Side chains at the interface of a minibinder and a NUDIX hydrolase

The starting design is a 94-residue minibinder that rests two of its helices against a NUDIX hydrolase from the Terrabacteria group. Every structure and effect described here comes from computer prediction, not measurement.

Target sequence: MTTQYTYYESLPKKRMGAGCLFFNQRNELLLVKPTYKPVWEIPGGVVEQNESPKQCCQREVFEEIGLNREIGPLLVIDYNSQCETKTESLMFVFDGGTLSESEISAIQLQDDELSEFAFFGQDTLPEAMTKTLKARVLAAWHQQSKNQAIYLENQQKS

Starting binder sequence: SDDERVRRFRLTREDVERLSYFFKGRGDILLNKLDDEGDREDLRRFAREVVEHGLKEDPAEIDRRLRETSPAVHRRIALLVMRIIRRDAFNSEN

In silico complex, binder last:
Amino acid sequence: MTTQYTYYESLPKKRMGAGCLFFNQRNELLLVKPTYKPVWEIPGGVVEQNESPKQCCQREVFEEIGLNREIGPLLVIDYNSQCETKTESLMFVFDGGTLSESEISAIQLQDDELSEFAFFGQDTLPEAMTKTLKARVLAAWHQQSKNQAIYLENQQKS
Amino acid sequence: SDDERVRRFRLTREDVERLSYFFKGRGDILLNKLDDEGDREDLRRFAREVVEHGLKEDPAEIDRRLRETSPAVHRRIALLVMRIIRRDAFNSEN
């Protein structure tokens, strides 16, 4: 009675997330601040059914900051082990490239989700970022200068 | 459907923490989406409860109080949590 499709649905799965790095003309990173927690983040979100990580990045960027941009190459895949509160996951970070001044002026935050945005230098990233995200972002930023993706496990080279 | 998802919706500890933060800073967003003054008063009362007591109380008790708000208030808060707060994929330490 089991079909081939039912078999594939029964296989173990992992959650996926996708986010994107954007820079201003001074090579400073775009961060956004959620309305519901006291931390800075990159634009991104949960990868949905029948959606690739790059498509997720495109959709979330449009939804969260109102920019319709083609998303550039993959920088990081980061496997995260389960912990006390979260299942295991794969986190993807893409290169969104450099925003022009007109694009920055056109940013429209989804106001029930994000309260503000700002640009930060690599050495001045805010303390109000989680350790996990900061490590992932810095690894992705390093790969952007190398034009090459890297695989990580729990923010470490594997 | 959204109606079914709202009926099954239950707050977790993390949801209460994030709602507390939200109400301290941007609770005006939800108030502005309610047309009825009774609903606005109901939201203000619930928001005050979350900010003042939510982190100290069992999330099940806060959830029970949420379900006692008007349907409009309950729906708006449930959708905020399900659609916005819970969609955090990158950003938790754990």
């Amino acid at each position: 009675m089991t079909t081939q499709y039912t078999y594939y649905e029964s296989l173990p799965k992992k959650r996926m997330g996708a986010g994107c790095l954007f820079f201003n003309q001074r090579n400073e990173l775009l961060l956004v601040k959620p309305t519901y927690k006291p931390v800075w983040e990159i634009p991104g979100g949960v990868v949905e059914q029948n959606e690739s990580p790059k498509q997720c990045c495109q959709r979330e960027v449009f939804e969260e900051i109102g920019l319709n941009r083609e998303i550039g190459p993959l920088l990081v895949i980061d496997y995260n082990s389960q912990c006390e509160t979260k299942t295991e996951s794969l986190m993807f970070v893409f290169d969104g490239g450099t925003l022009s001044e007109s694009e920055i002026s056109a940013i429209q935050l989804q106001d029930d989700e994000l309260s503000e945005f700002a640009f930060f230098g690599q050495d001045t990233l805010p303390e109000a970022m989680t350790k996990t995200l900061k490590a992932r972002v810095l690894a992705a930023w390093h790969q952007q200068s190398k034009n090459q993706a890297i695989y990580l496990e729990n923010q470490q080279k594997s | 459907s959204d109606d079914e998802r709202v009926r099954r919706f239950r707050l977790t500890r993390e949801d209460v923490e994030r709602l507390s933060y939200f109400f301290k800073g941007r609770g005006d967003i939800l108030l502005n989406k309610l047309d009825d003054e009774g609903d606005r008063e109901d939201l203000r009362r619930f928001a005050r409860e979350v900010v003042e007591h939510g982190l100290k109380e069992d999330p099940a008790e806060i959830d029970r109080r949420l379900r006692e708000t008007s349907p409009a208030v309950h729906r708006r808060i449930a959708l905020l949590v399900m659609r916005i707060i819970r969609r955090d994929a990158f950003n938790s330490e754990n």

On the binder's second helix, R18, Y21, F22 and R26 cover the target loop from T35 to P38, while I29 and K33 meet another loop around target D112. The fifth helix sets I84 and I85 against target Y36, and F90 against the target strands at G17 to G19 and M91. A short tail follows. Each step changes the parent sequence, meaning the best binder so far. Residues belong to the binder unless marked as the target's.

The first step combines R18E and I85V. Both original residues touch target Y36, and R18 lies near the like charge of target K37. Predicted binding is sharply reduced, and the variant cannot be placed reliably. Charge alone would favor glutamate here, so the contacts do not explain the loss, and neither change can be singled out.

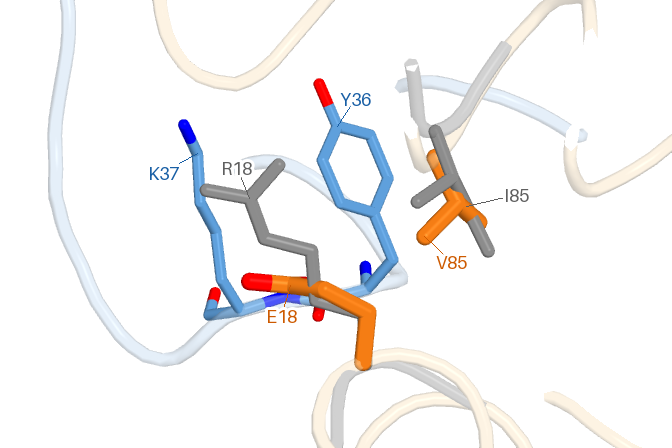
R18E and I85V laid onto the earlier pose near target Y36 and K37, with old side chains gray, new ones orange and target residues blue. In every panel, a dashed line is a polar contact in that particular model; the text follows the consensus of the predictions, so the two can differ.

Y21Q replaces a ring that lies along target T35 to P38. The variant ranks far lower, with no dependable pose. Glutamine probably cannot supply the broad surface that tyrosine offers this loop.

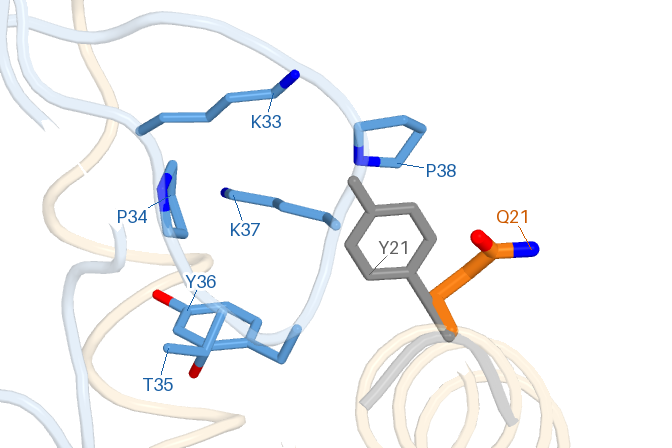
Y21Q laid onto the earlier pose beside target T35 to P38.

In the tail, E93P changes a residue whose backbone hydrogen-bonds to target T132. Predicted binding is essentially unchanged. Proline touches target T130 instead, and F90 loses its backbone bond to target R136, suggesting that neither bond is critical.

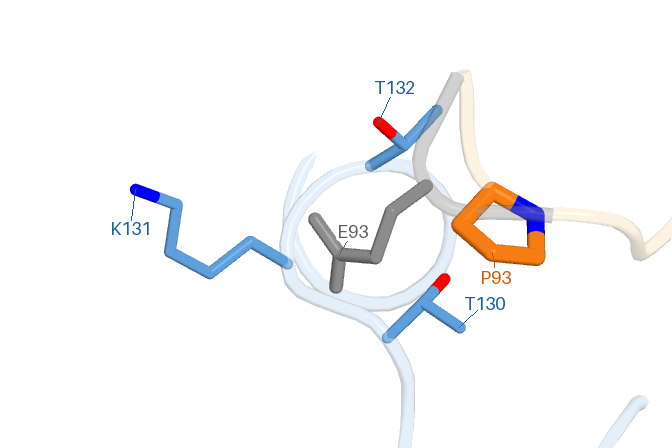
E93P beside target T130 to T132.

I84Y puts a ring where isoleucine touches target Y36, D112 and E113. The rank holds about level. Tyrosine leaves target Y36 and hydrogen-bonds to target Q110, while F90 loses some contacts, so gains and losses may cancel.

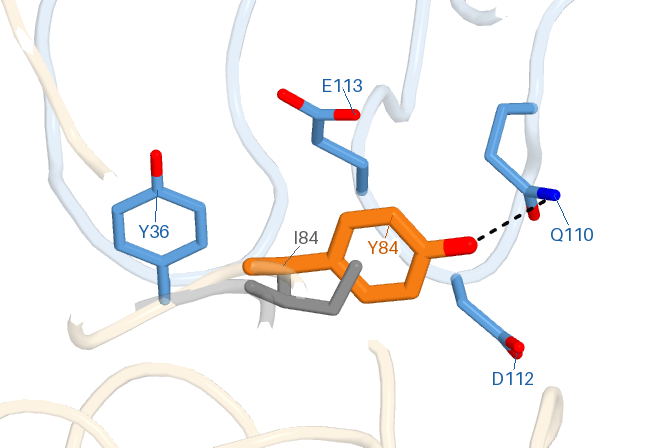
I84Y among target Y36, Q110, D112 and E113.

S92M lengthens a residue that only grazes target K86. Computed binding hardly moves. Methionine reaches target A18 and M91 and takes over F90's backbone bond to target R136, perhaps redistributing the interface more than strengthening it.

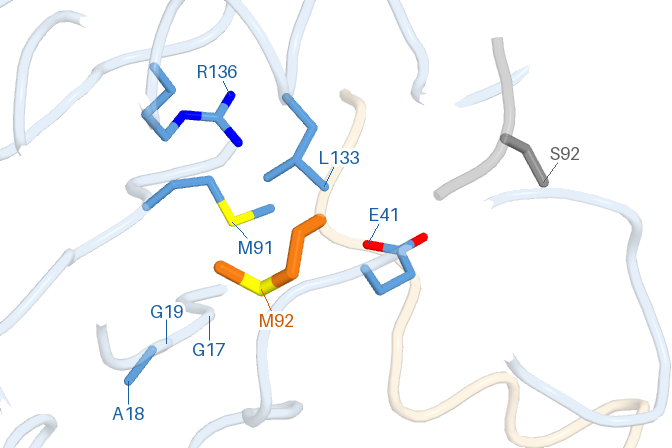
S92M near target A18, M91 and R136, with the old binder laid onto the new pose.

R26H changes an arginine resting on target T35. Predicted binding is improved, and H26 enters the parent sequence. Histidine keeps that contact, while R18 gains one with target K37, and F22 and F90 each lose some packing. A compact, mostly neutral ring may suit this spot, though the contacts give no clear reason.

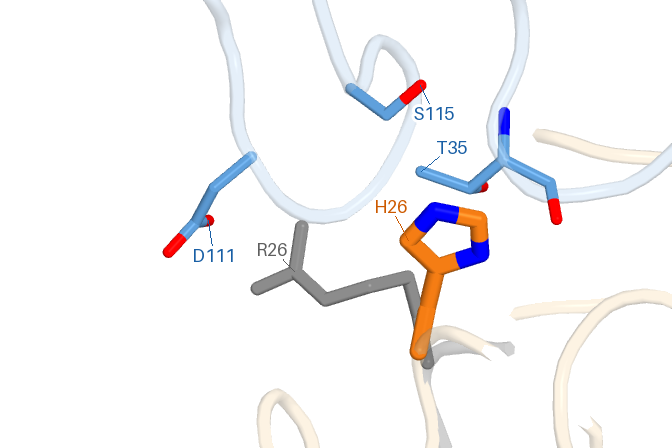
R26H with target T35, D111 and S115.

Y21I comes next, paired with I85V. The tyrosine spans target T35 to P38, and I85 touches target Y36. Computed binding goes down. V85 keeps its contact, but I21 reaches only target Y36 and K37. Poorer coverage of the loop would fit Y21Q too, although valine may share the blame.

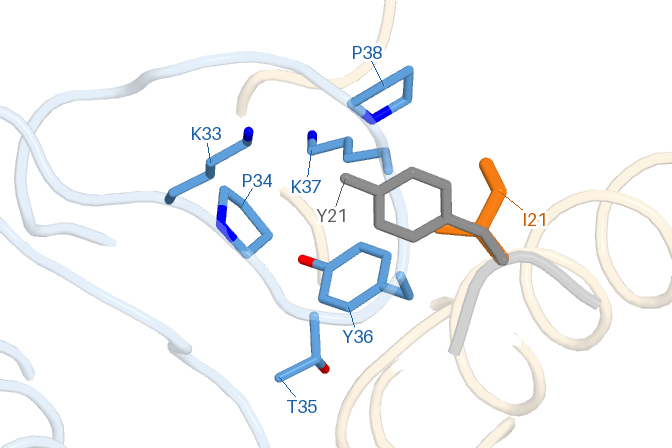
Y21I against target T35 to P38.

I77V trims a fifth-helix residue with no lasting target contact. The variant ranks alongside the parent sequence. Valine also stays clear of the target, which probably explains the tolerance.

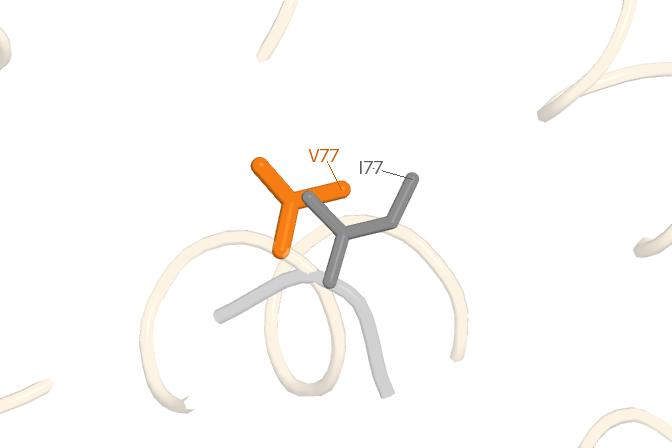
I77V, with no target residue close enough to draw.

I85R puts a charge where isoleucine touches target Y36. This variant ranks higher and becomes the parent sequence. Arginine itself makes no persistent target contact. However, L80 now meets target D112, and R83 forms a salt bridge to it and touches target E113, while I84 withdraws from both. The benefit seems indirect, perhaps from the helix settling differently against this acidic loop.

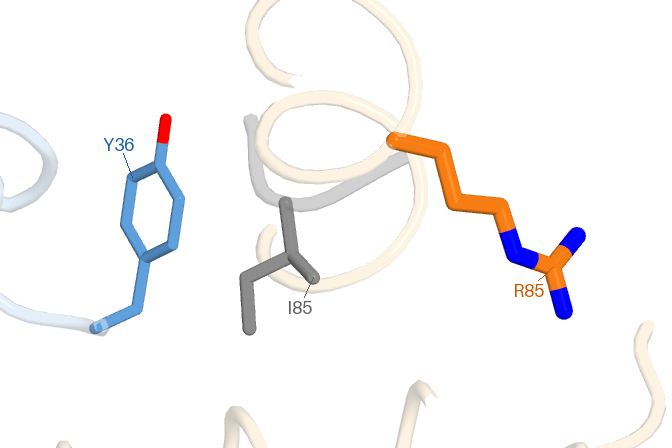
I85R beside target Y36.

S92A removes the hydroxyl of a serine that now hydrogen-bonds to target K86. Predicted binding stays much the same. Alanine only brushes target K86 and T130, while R86 gains a backbone bond to target V46. The serine's bond appears dispensable.

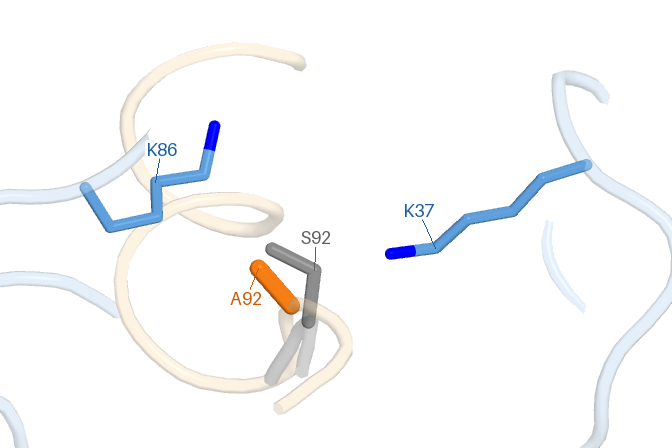
S92A with target K37 and K86.

N94H alters the terminal residue, which lightly touches target T132. There is no real shift in rank. Histidine lies against target C83 and K86, but contacts from a presumably mobile chain end may be worth little.

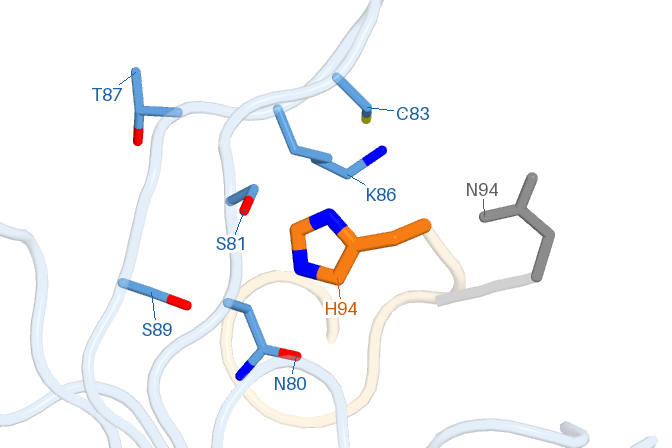
N94H near target C83 and K86, with the old binder laid onto the new pose.

I84M and R86Q together replace an isoleucine on target Y36 and an arginine salt-bridged to target E48. Computed binding goes up, and both changes are carried forward. M84 keeps the contact and adds a backbone hydrogen bond to target Y36, which D88 now also touches and hydrogen-bonds. Q86 rests on target V46. Closer engagement of the tyrosine may outweigh the lost salt bridge, but neither change can be credited alone.

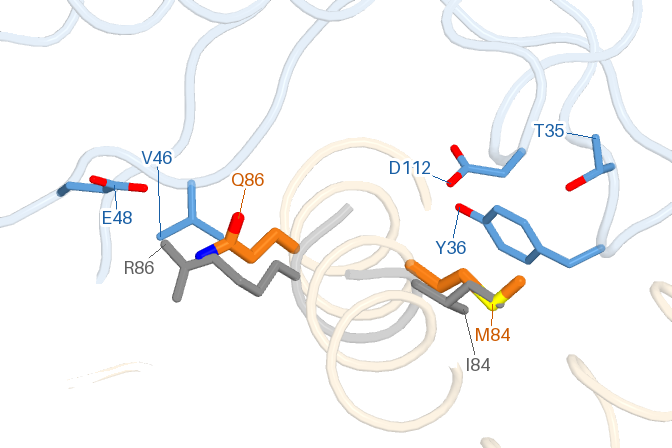
I84M and R86Q with target Y36, V46 and E48.

M84A and F90W shrink the residue on target Y36 and enlarge the ring lying on target G17 to G19, I42, G44, G45 and M91. Predicted binding is about unchanged. Alanine still touches the tyrosine but lacks the backbone bond. Tryptophan trades target M91 for V46 and hydrogen-bonds to the backbone of target G44. The changes may each be neutral or may offset one another.

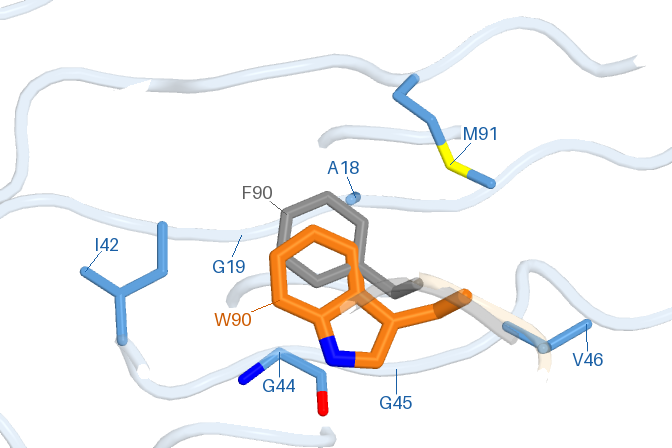
F90W among target A18, I42, G44, V46 and M91.

M84L alone changes the methionine that touches and hydrogen-bonds to target Y36. The design ranks lower. Leucine contacts target Y36 and E113, but the tyrosine loses its hydrogen bonds from positions 84 and 88 and its contact with F22. Leucine's branched shape may disturb this cluster. Losing the backbone bond is probably not the whole cause, since the alanine variant lacks it too.

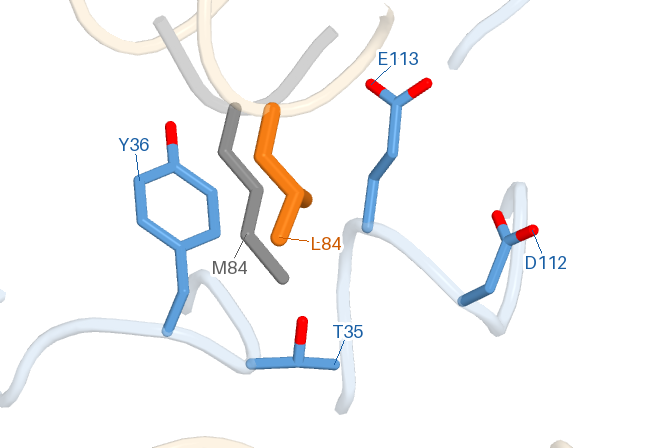
M84L with target Y36, D112 and E113.

F90I removes the ring from the glycine-rich target surface around G17 and G44. Predicted binding is reduced. Isoleucine retains target A18, G44 and M91 but loses target G17, G19, I42 and G45. Glycines leave backbone exposed, and a flat ring, whether phenylalanine or tryptophan, probably covers it better.

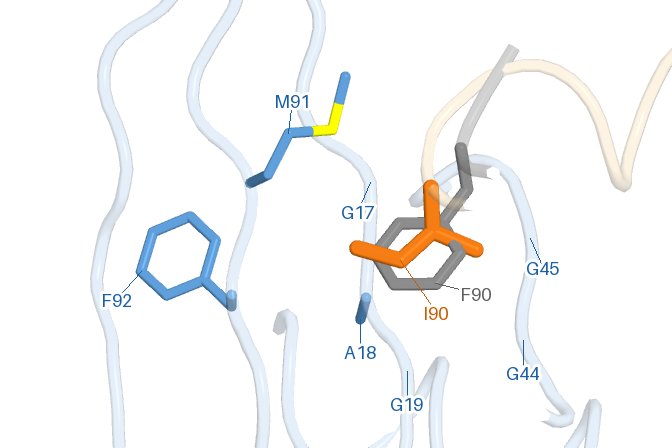
F90I over target G17 to G19, G44, G45 and M91.

A89F enlarges a residue that skims target R15, V46 and M91. Computed binding remains about level. The ring settles onto all of these plus target M16, G17 and S89, and the contacts do not explain why this brings no gain.

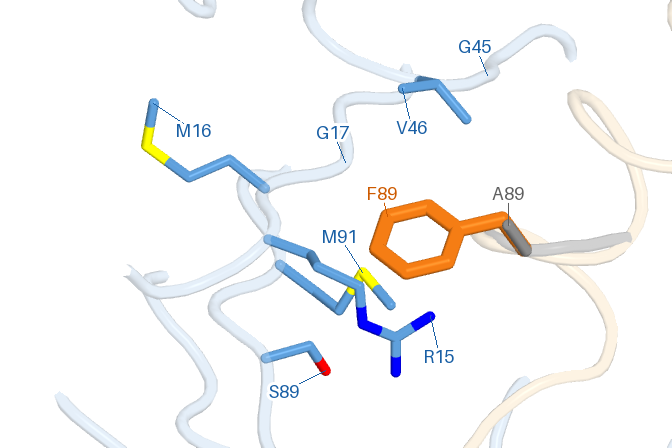
A89F with target R15 to G17, V46, S89 and M91.

I29L and E93P change residues touching target D111 and D112, and target T132, respectively. The pair ranks about the same as the parent sequence. Leucine keeps the same partners, while proline adds target T130 and a backbone bond to target K86. Both sites appear tolerant of these swaps.

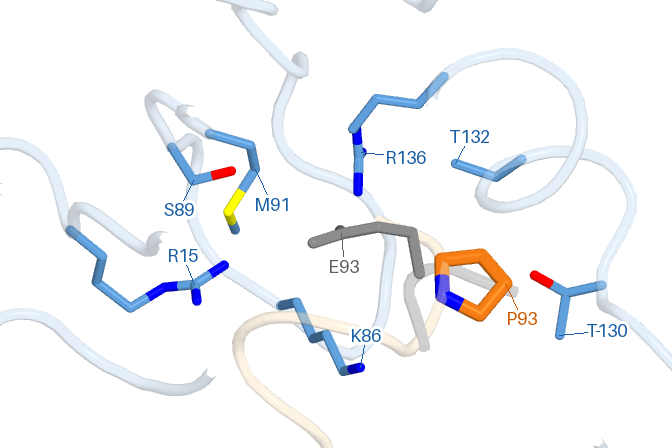
E93P near target K86, T130 and T132.

Q86E adds a charge to the residue on target V46. Predicted binding is effectively unchanged. Glutamate keeps that contact despite lying near acidic target E48 and E60, perhaps because water screens the repulsion.

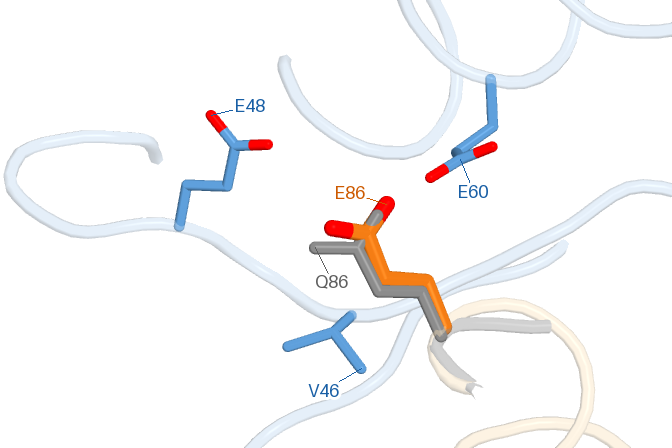
Q86E with target V46, E48 and E60.

The best design overall carries R26H, I84M, I85R and R86Q. It ranks far higher than the start, and its interface is predicted with confidence.

Final binder sequence: SDDERVRRFRLTREDVERLSYFFKGHGDILLNKLDDEGDREDLRRFAREVVEHGLKEDPAEIDRRLRETSPAVHRRIALLVMRMRQRDAFNSEN

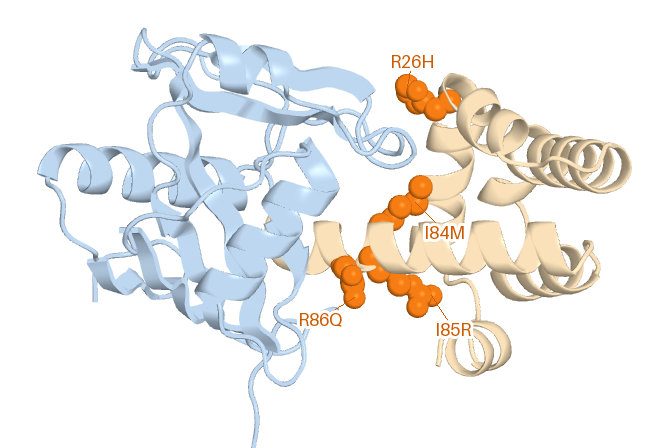
The final complex, with the target pale blue, the binder pale orange and side chains that differ from the start as orange spheres.

The predictions favor a binder that engages three parts of this target. Around target Y36, they favor tyrosine at 21 and histidine at 26, supported by R18, F22, D88 and M84, the last introduced together with Q86. On the glycine-rich surface, they favor a flat aromatic side chain at 90. At the acidic target loop from D111 to E113, the best design offers positive charges from K33 and R83 and packing from I29 and L80. Arginine is preferred over isoleucine at 85, apparently through an indirect effect.

The changes to avoid are glutamine at 21, leucine at 84, isoleucine at 90, and either R18E or Y21I paired with I85V. Extra contacts from position 89 or the tail bring no clear gain in predicted binding.